The binder covers a largely helical surface of the ribonuclease VapC from Cyanobacteriota. One part of this surface is made of aromatic and aliphatic side chains. Next to it lies a cluster of acidic residues, with lysine and arginine side chains nearby.

Target sequence: MINKYLLDTNILIYYFYDEAEVQPIFDEIEAGDAEAFYSPISWVELLCYPALTEEQANELREFLRLIKCVSLTESVLDRAAQIRRDYRLKLGDGVIAACALVEGCVLVTRNAKDFKRVDGLTILNPFD

Starting design, a minibinder of 64 residues: QSPEEYEREKQKEFLKYFLEYIAAARSMDGAILRQGRADFRAFAEKFDLPESEVRDYEAHIAQF

Predicted complex (target, then binder):
């Protein structure tokens, strides 16, 4: 009965910098009224900057450790493969969509256009 | 402003504008991407980043 949100990379970045549009979602999560997840893809995307200082990397890691990361189980990986075949999404987007579907999450993203094609995926864009 | 303070401010703003540029790229929206690029270039001008360095960072973003 509690909402489950899978947070795409852009949503994580907007929350890290306190953007107003994502605050209602994060107020739910912080109140315990919703459960939050992200895909391992987002960890990579946030931490891949070559000039990132160790202090900055630790700040980002501490932020990410507060949110549950979806495991890349066989179910998730098989679903991602199917999604790539059926909808021709980029590999990372296919994994993100698969995480949301297998975990039973609403995908929260600013990229509704590409994900709309995926059957069974519920999408929330806080910027709409 | 001391050289140490300048470098610290530069690094802090760099992280912010670079991550915001990644977020803009991930939106898959041309107008949002153009604003993210403009904001990053304004930062680069403020801190006198060489054009070649700016182009290298933009190429990194283009892979998203």
């Amino acid at each position: 009965m509690i909402n489950k949100y899978l947070l795409d990379t852009n949503i994580l970045i907007y929350y890290f910098y306190d953007e107003a549009e994502v605050q209602p979602i994060f107020d739910e999560i912080e109140a315990g009224d919703a459960e939050a997840f992200y895909s391992p893809i987002s960890w990579v995307e946030l931490l891949c900057y070559p000039a990132l200082t160790e202090e900055q990397a630790n700040e980002l890691r501490e932020f990410l450790r507060l949110i549950k990361c979806v495991s890349l189980t066989e179910s998730v990986l098989d679903r991602a493969a199917q999604i790539r075949r059926d909808y021709r999404l980029k590999l990372g987007d296919g994994v993100i969509a698969a995480c949301a579907l297998v975990e039973g999450c609403v995908l929260v993203t600013r990229n509704a256009k590409d994900f709309k094609r995926v059957d069974g995926l519920t999408i929330l864009n806080p910027f709409d | 402003q001391s050289p140490e303070e300048y470098e610290r401010e530069k690094q802090k703003e760099f992280l912010k504008y670079f991550l915001e540029y990644i977020a803009a790229a991930r939106s898959m929206d041309g107008a949002i991407l153009r604003q993210g690029r403009a904001d990053f270039r304004a930062f680069a001008e403020k801190f006198d980043l060489p054009e070649s360095e700016v182009r290298d960072y933009e190429a990194h973003i283009a892979q998203f």

Helix 1 of the binder supplies most of the starting interface. Its F14 and F18 rest on target Y49, its L19, I22 and A23 gather around target I13, and its R26 reaches the target's acidic D8, E45 and D93. The following loop, helices 2 and 3 and the last residue add further contacts.

Structures and outcomes here are computed: each verdict rests on a model's rating of the predicted interface, not on an experiment. Every trial mutates the current lead, the best design so far, and is judged against it.

## Trial 1: F64->N

With F64->N, the design is expected to bind about as well as before, so the starting design remains the current lead. F64, the binder's last residue, lies against target E45 and shares a backbone hydrogen bond with target K90. Asparagine gives up both and only grazes target Y49. Other contacts rearrange, including a new salt bridge from binder K16 to target E19, which may offset the loss.

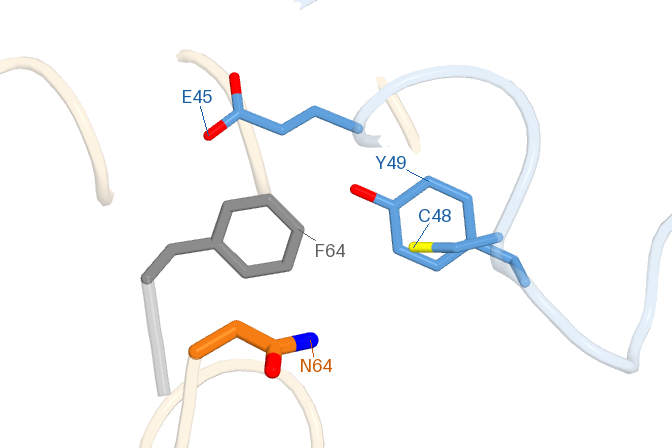
F64->N, with the old side chain in gray, the new one in orange, and target E45, C48 and Y49 in blue. Throughout, dashed lines are the polar contacts of just the one model drawn; the discussion ignores those that don't recur across predictions.

## Trial 2: E20->L

E20->L is expected to give a stronger binder, and the variant becomes the current lead. In helix 1, the glutamate sits close to target E19, another negative charge. Leucine removes that pairing and settles against target Y14 and Y17. Relief of repulsion and new nonpolar contact probably both help, although this mutation cannot separate them.

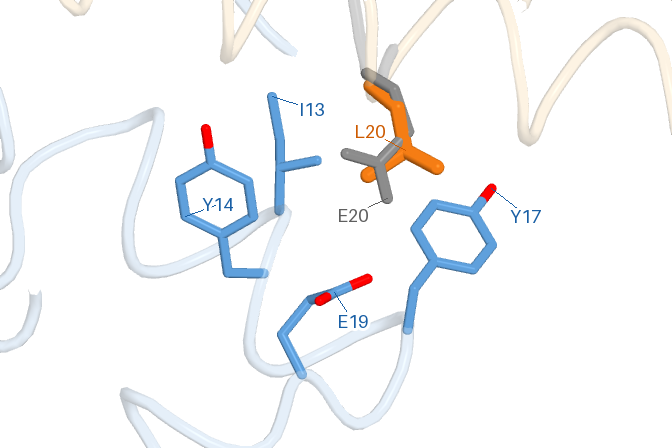
E20->L beside target I13, Y14, Y17 and E19.

## Trial 3: A23->F

The A23->F variant is expected to be a far weaker binder and is set aside. The helix 1 alanine fits against target N10, I13 and Y14. With phenylalanine, the binder cannot be placed reliably, so there are no new contacts to interpret. A likely explanation is that the rigid ring cannot fit where a methyl group did.

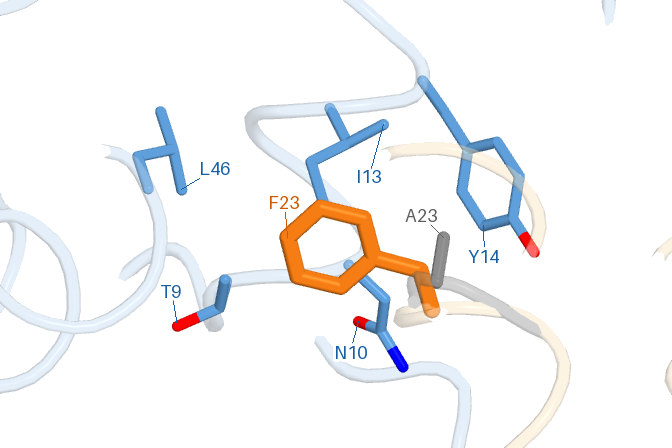
A23->F laid onto the earlier design's pose, with target N10, I13, Y14 and L46.

## Trial 4: L20->I

A weaker binder is expected from L20->I, so leucine stays. Both side chains reach from helix 1 to target Y14 and Y17, and the contacts do not explain the difference. Isoleucine branches closer to the backbone, which may suit the helix or the fit against the rings less well.

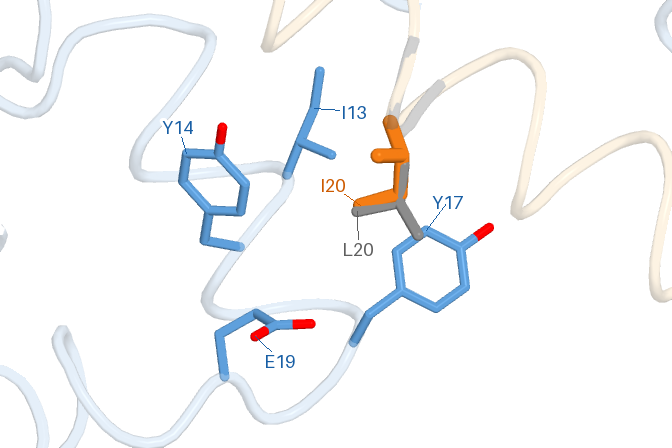
L20->I with target I13, Y14, Y17 and E19.

## Trial 5: L19->K

L19->K is expected to make the design a much weaker binder and is not kept. L19 extends from helix 1 into a hydrophobic patch formed by target I13, Y17 and L60. The lysine variant yields no dependable model of the complex. Burying a charge among these side chains would probably cost it the water around it and offer little in return.

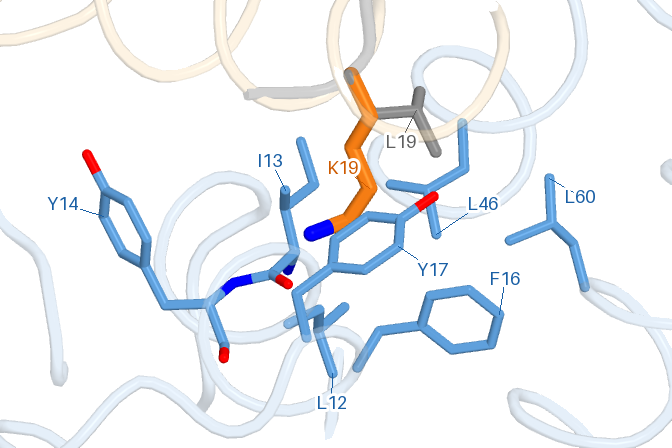
L19->K overlaid on the earlier design's pose, among target I13, F16, Y17 and L60.

## Trial 6: K16->I

After K16->I, the design is expected to be a far weaker binder, and the current lead keeps its lysine. This helix 1 residue lies along target Y17 and shares a backbone hydrogen bond with it. The isoleucine variant's position on the target is uncertain, leaving the cause unclear. A long, flexible side chain may follow the tyrosine ring in a way that a short, branched one cannot.

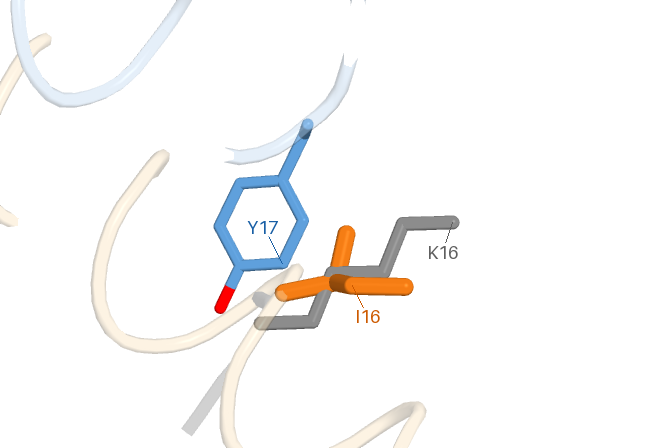
K16->I next to target Y17.

## Trial 7: A23->M

A23->M leaves the expected binding strength about the same, and the current lead stands. Where alanine touches target N10, I13 and Y14, methionine reaches target T9 and E45, and the binder shifts. Binder K12 gains contact with target Y17, while binder L19 loses target Y17 and L60. A flexible side chain seems able to find room where phenylalanine could not, but with no net benefit.

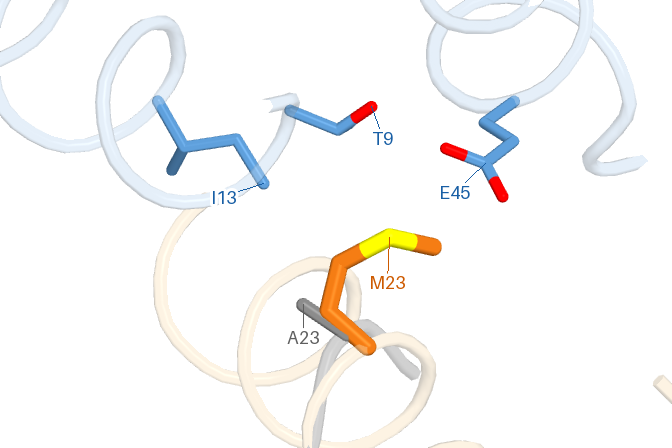
A23->M with the old binder laid onto the new pose, showing target T9, I13 and E45.

## Trial 8: L19->I

The design carrying L19->I is expected to be a weaker binder and is dropped. Isoleucine retains contact with target I13 and Y17 but exchanges target L60 for F16. Together with the lysine result, this suggests that the patch selects for leucine's shape as well as its nonpolar character.

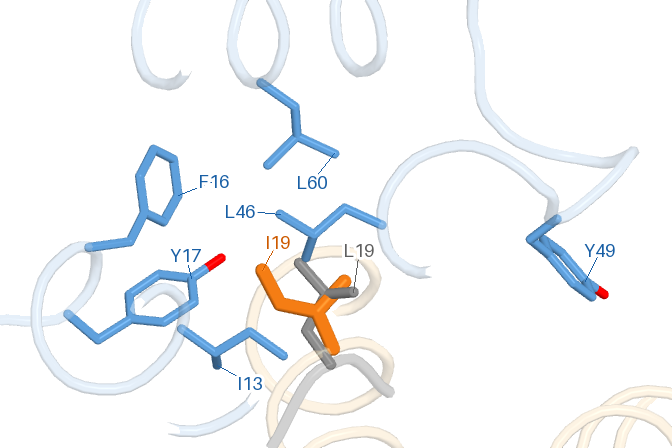
L19->I among target I13, F16, Y17 and L60.

## Trial 9: A23->S

A23->S is expected to produce a weaker binder, so alanine remains. Serine touches target N10 but no longer I13 or Y14, and the neighbouring binder I22 also loses target I13. Small size alone appears insufficient here, perhaps because a hydroxyl group is a poor match for a partly nonpolar site.

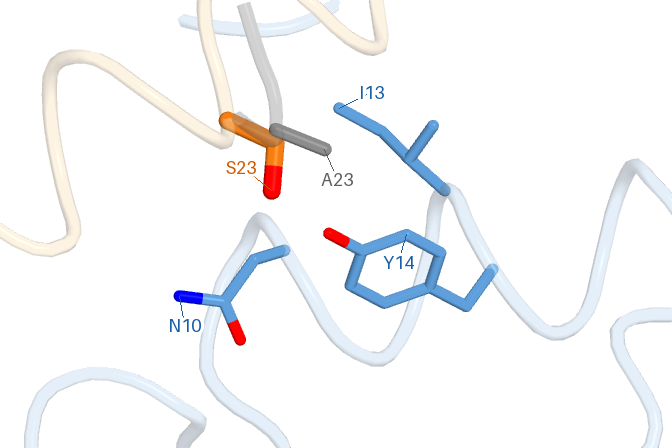
A23->S beside target N10, I13 and Y14.

## Trial 10: Y57->V

With Y57->V, the design is expected to be a far stronger binder, and it becomes the current lead, carrying L20 with it. The helix 3 tyrosine only brushes target A51, whereas valine sits against target Y49. Helix 1 gains too: binder Q11 adds a hydrogen bond to target Q56, binder F18 meets target L52, and binder L19 meets target F16. Removing a bulky, little-used ring may let the whole binder seat more closely.

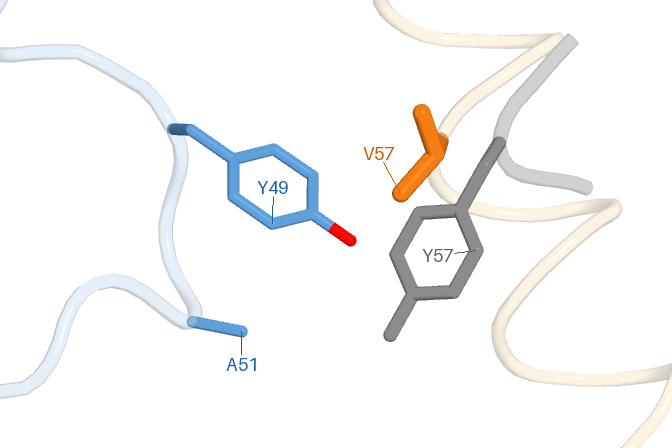
Y57->V with target Y49 and A51.

## Trial 11: I32->Y

The I32->Y variant is expected to be a weaker binder and is not carried forward. In helix 2, isoleucine leans on target R110. Tyrosine touches and hydrogen-bonds to both R110 and Y14 of the target, but binder L20 loses target Y17. The new bonds may not repay that loss, since exposed polar groups already form hydrogen bonds with water.

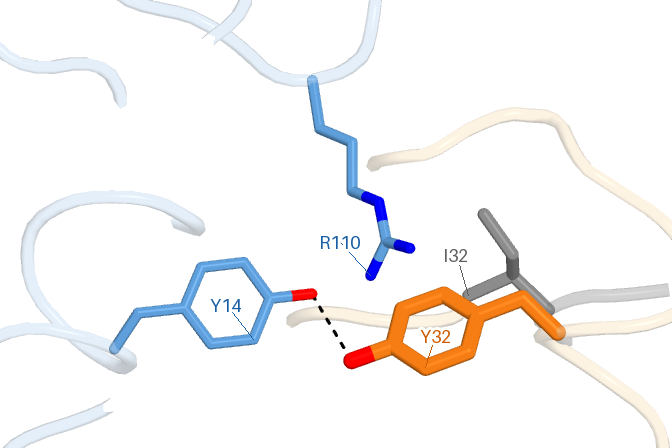
I32->Y near target Y14 and R110.

## Trial 12: S27->D

For S27->D, the expectation is a weaker binder, and serine is retained. S27 ends helix 1 against target R110, and aspartate keeps that contact while adding a salt bridge. Among the changes elsewhere, binder L19 parts from target F16 and binder R26 from target N10. The charge pair may come at the price of a poorer fit along the helix.

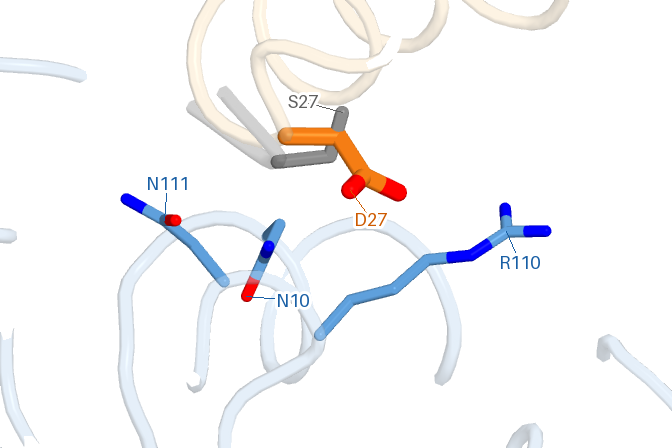
S27->D with target N10, R110 and N111.

## Trial 13: M28->G

M28->G is expected to yield a stronger binder, so glycine joins L20 and V57 in the current lead. In the loop after helix 1, methionine rests on target N111. Glycine instead makes a backbone hydrogen bond to target K113, and binder R26 gains one with target N10. Glycine can adopt backbone angles that other residues disfavor, which may let the loop approach these polar partners.

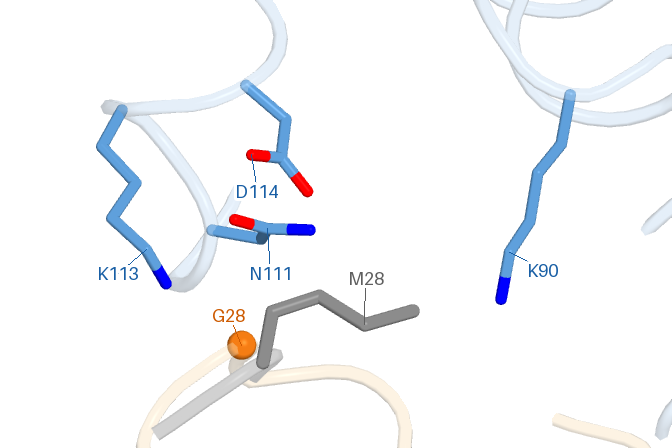
M28->G near target K90, N111, K113 and D114.

## Trial 14: H60->Y

A far weaker binder is expected from H60->Y, and the current lead is unchanged. The helix 3 histidine lies against target C48 and Y49, while tyrosine contacts target Y49 and P50. Helix 1 contacts reorganize, with binder F14 losing target Y49 and binder F18 losing target L52. The larger ring probably disturbs the way the two helices share this target loop.

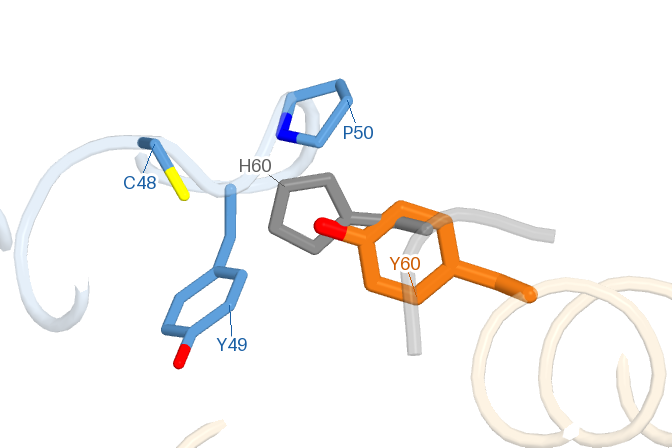
H60->Y beside target C48, Y49 and P50.

## Trial 15: G28->L

G28->L is expected to make a weaker binder, so glycine stays. Leucine touches target N111, as methionine did, and the backbone hydrogen bonds to target K113 and between binder R26 and target N10 both disappear. This reversal supports the idea that the loop gains more from its backbone than from a large nonpolar side chain.

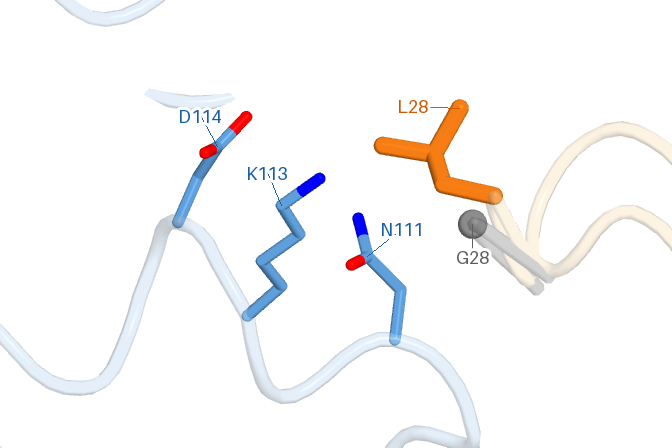
G28->L with target N111, K113 and D114.

## Trial 16: F14->I

With F14->I, the design is expected to be a weaker binder and is set aside. Either residue reaches target Y49 from helix 1, but the surrounding contacts differ. Binder L15 gains target Y49 and L52, while binder F18 loses target L52 and binder K16 loses its backbone hydrogen bond to target Y17. A flat ring may hold the helix against the tyrosine better than a branched side chain does.

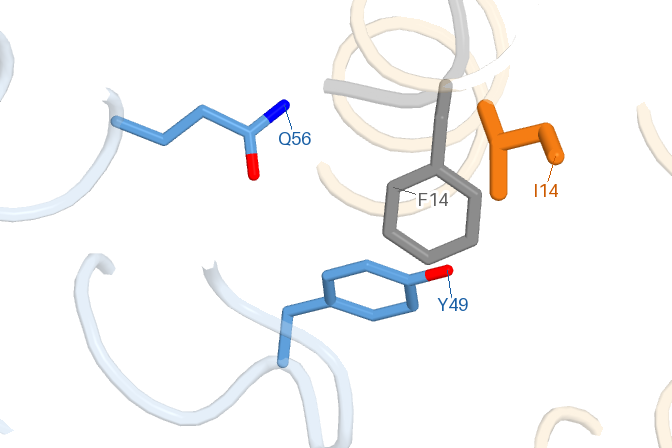
F14->I next to target Y49 and Q56.

## Trial 17: R26->P

The R26->P variant is expected to be a weaker binder, and arginine is kept. Near the end of helix 1, R26 forms salt bridges with target D8, E45 and D93. Proline abandons these for contact and a backbone hydrogen bond with target N111. Losing the positive charge is a likely cause, though proline may also distort the helix.

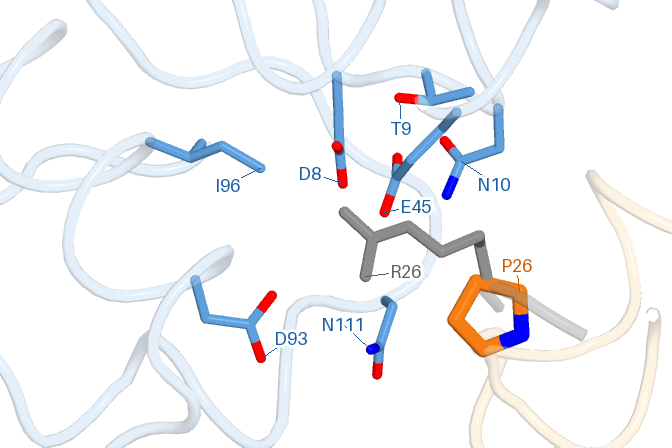
R26->P with target D8, N10, E45, D93 and N111.

## What this target wants from a binder

The best design of the series carries E20->L/M28->G/Y57->V and is expected to be a far stronger binder than the starting design.

Final sequence: QSPEEYEREKQKEFLKYFLLYIAAARSGDGAILRQGRADFRAFAEKFDLPESEVRDVEAHIAQF

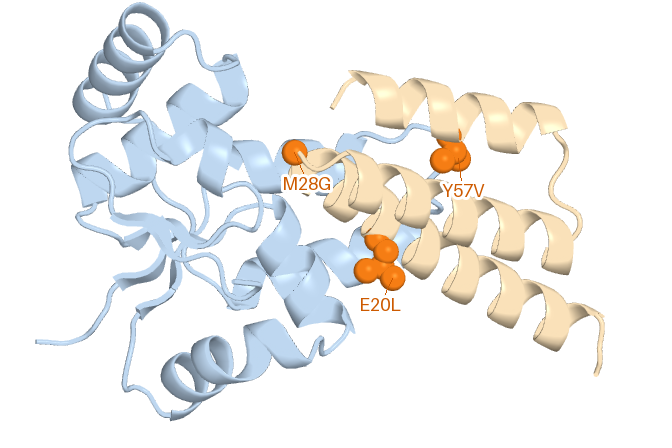
The final complex, with the target in pale blue, the binder in pale orange, and the side chains that differ from the start as orange spheres.

The predictions favor a closely fitted, mostly nonpolar face on helix 1 over target I13, Y14 and Y17. Leucine is preferred at binder positions 19 and 20, over both isoleucine and the charged residues tried, and lysine is preferred to isoleucine at 16. Alanine suits position 23, where methionine is tolerated with a shifted pose but serine and especially phenylalanine are disfavored.

Around target Y49, the favored binder residues are an aromatic F14, a compact V57 and H60, with tyrosine best avoided at 57 and 60. On the polar side, the predictions favor binder R26 facing the acidic cluster and glycine at 28 for backbone hydrogen bonding. The binder's terminal phenylalanine appears dispensable.

Added polar contacts deserve caution. Beside target R110, binder S27 and I32 are predicted to serve better than replacements that form a salt bridge or hydrogen bonds, so a new contact should be weighed against what the rest of the interface gives up.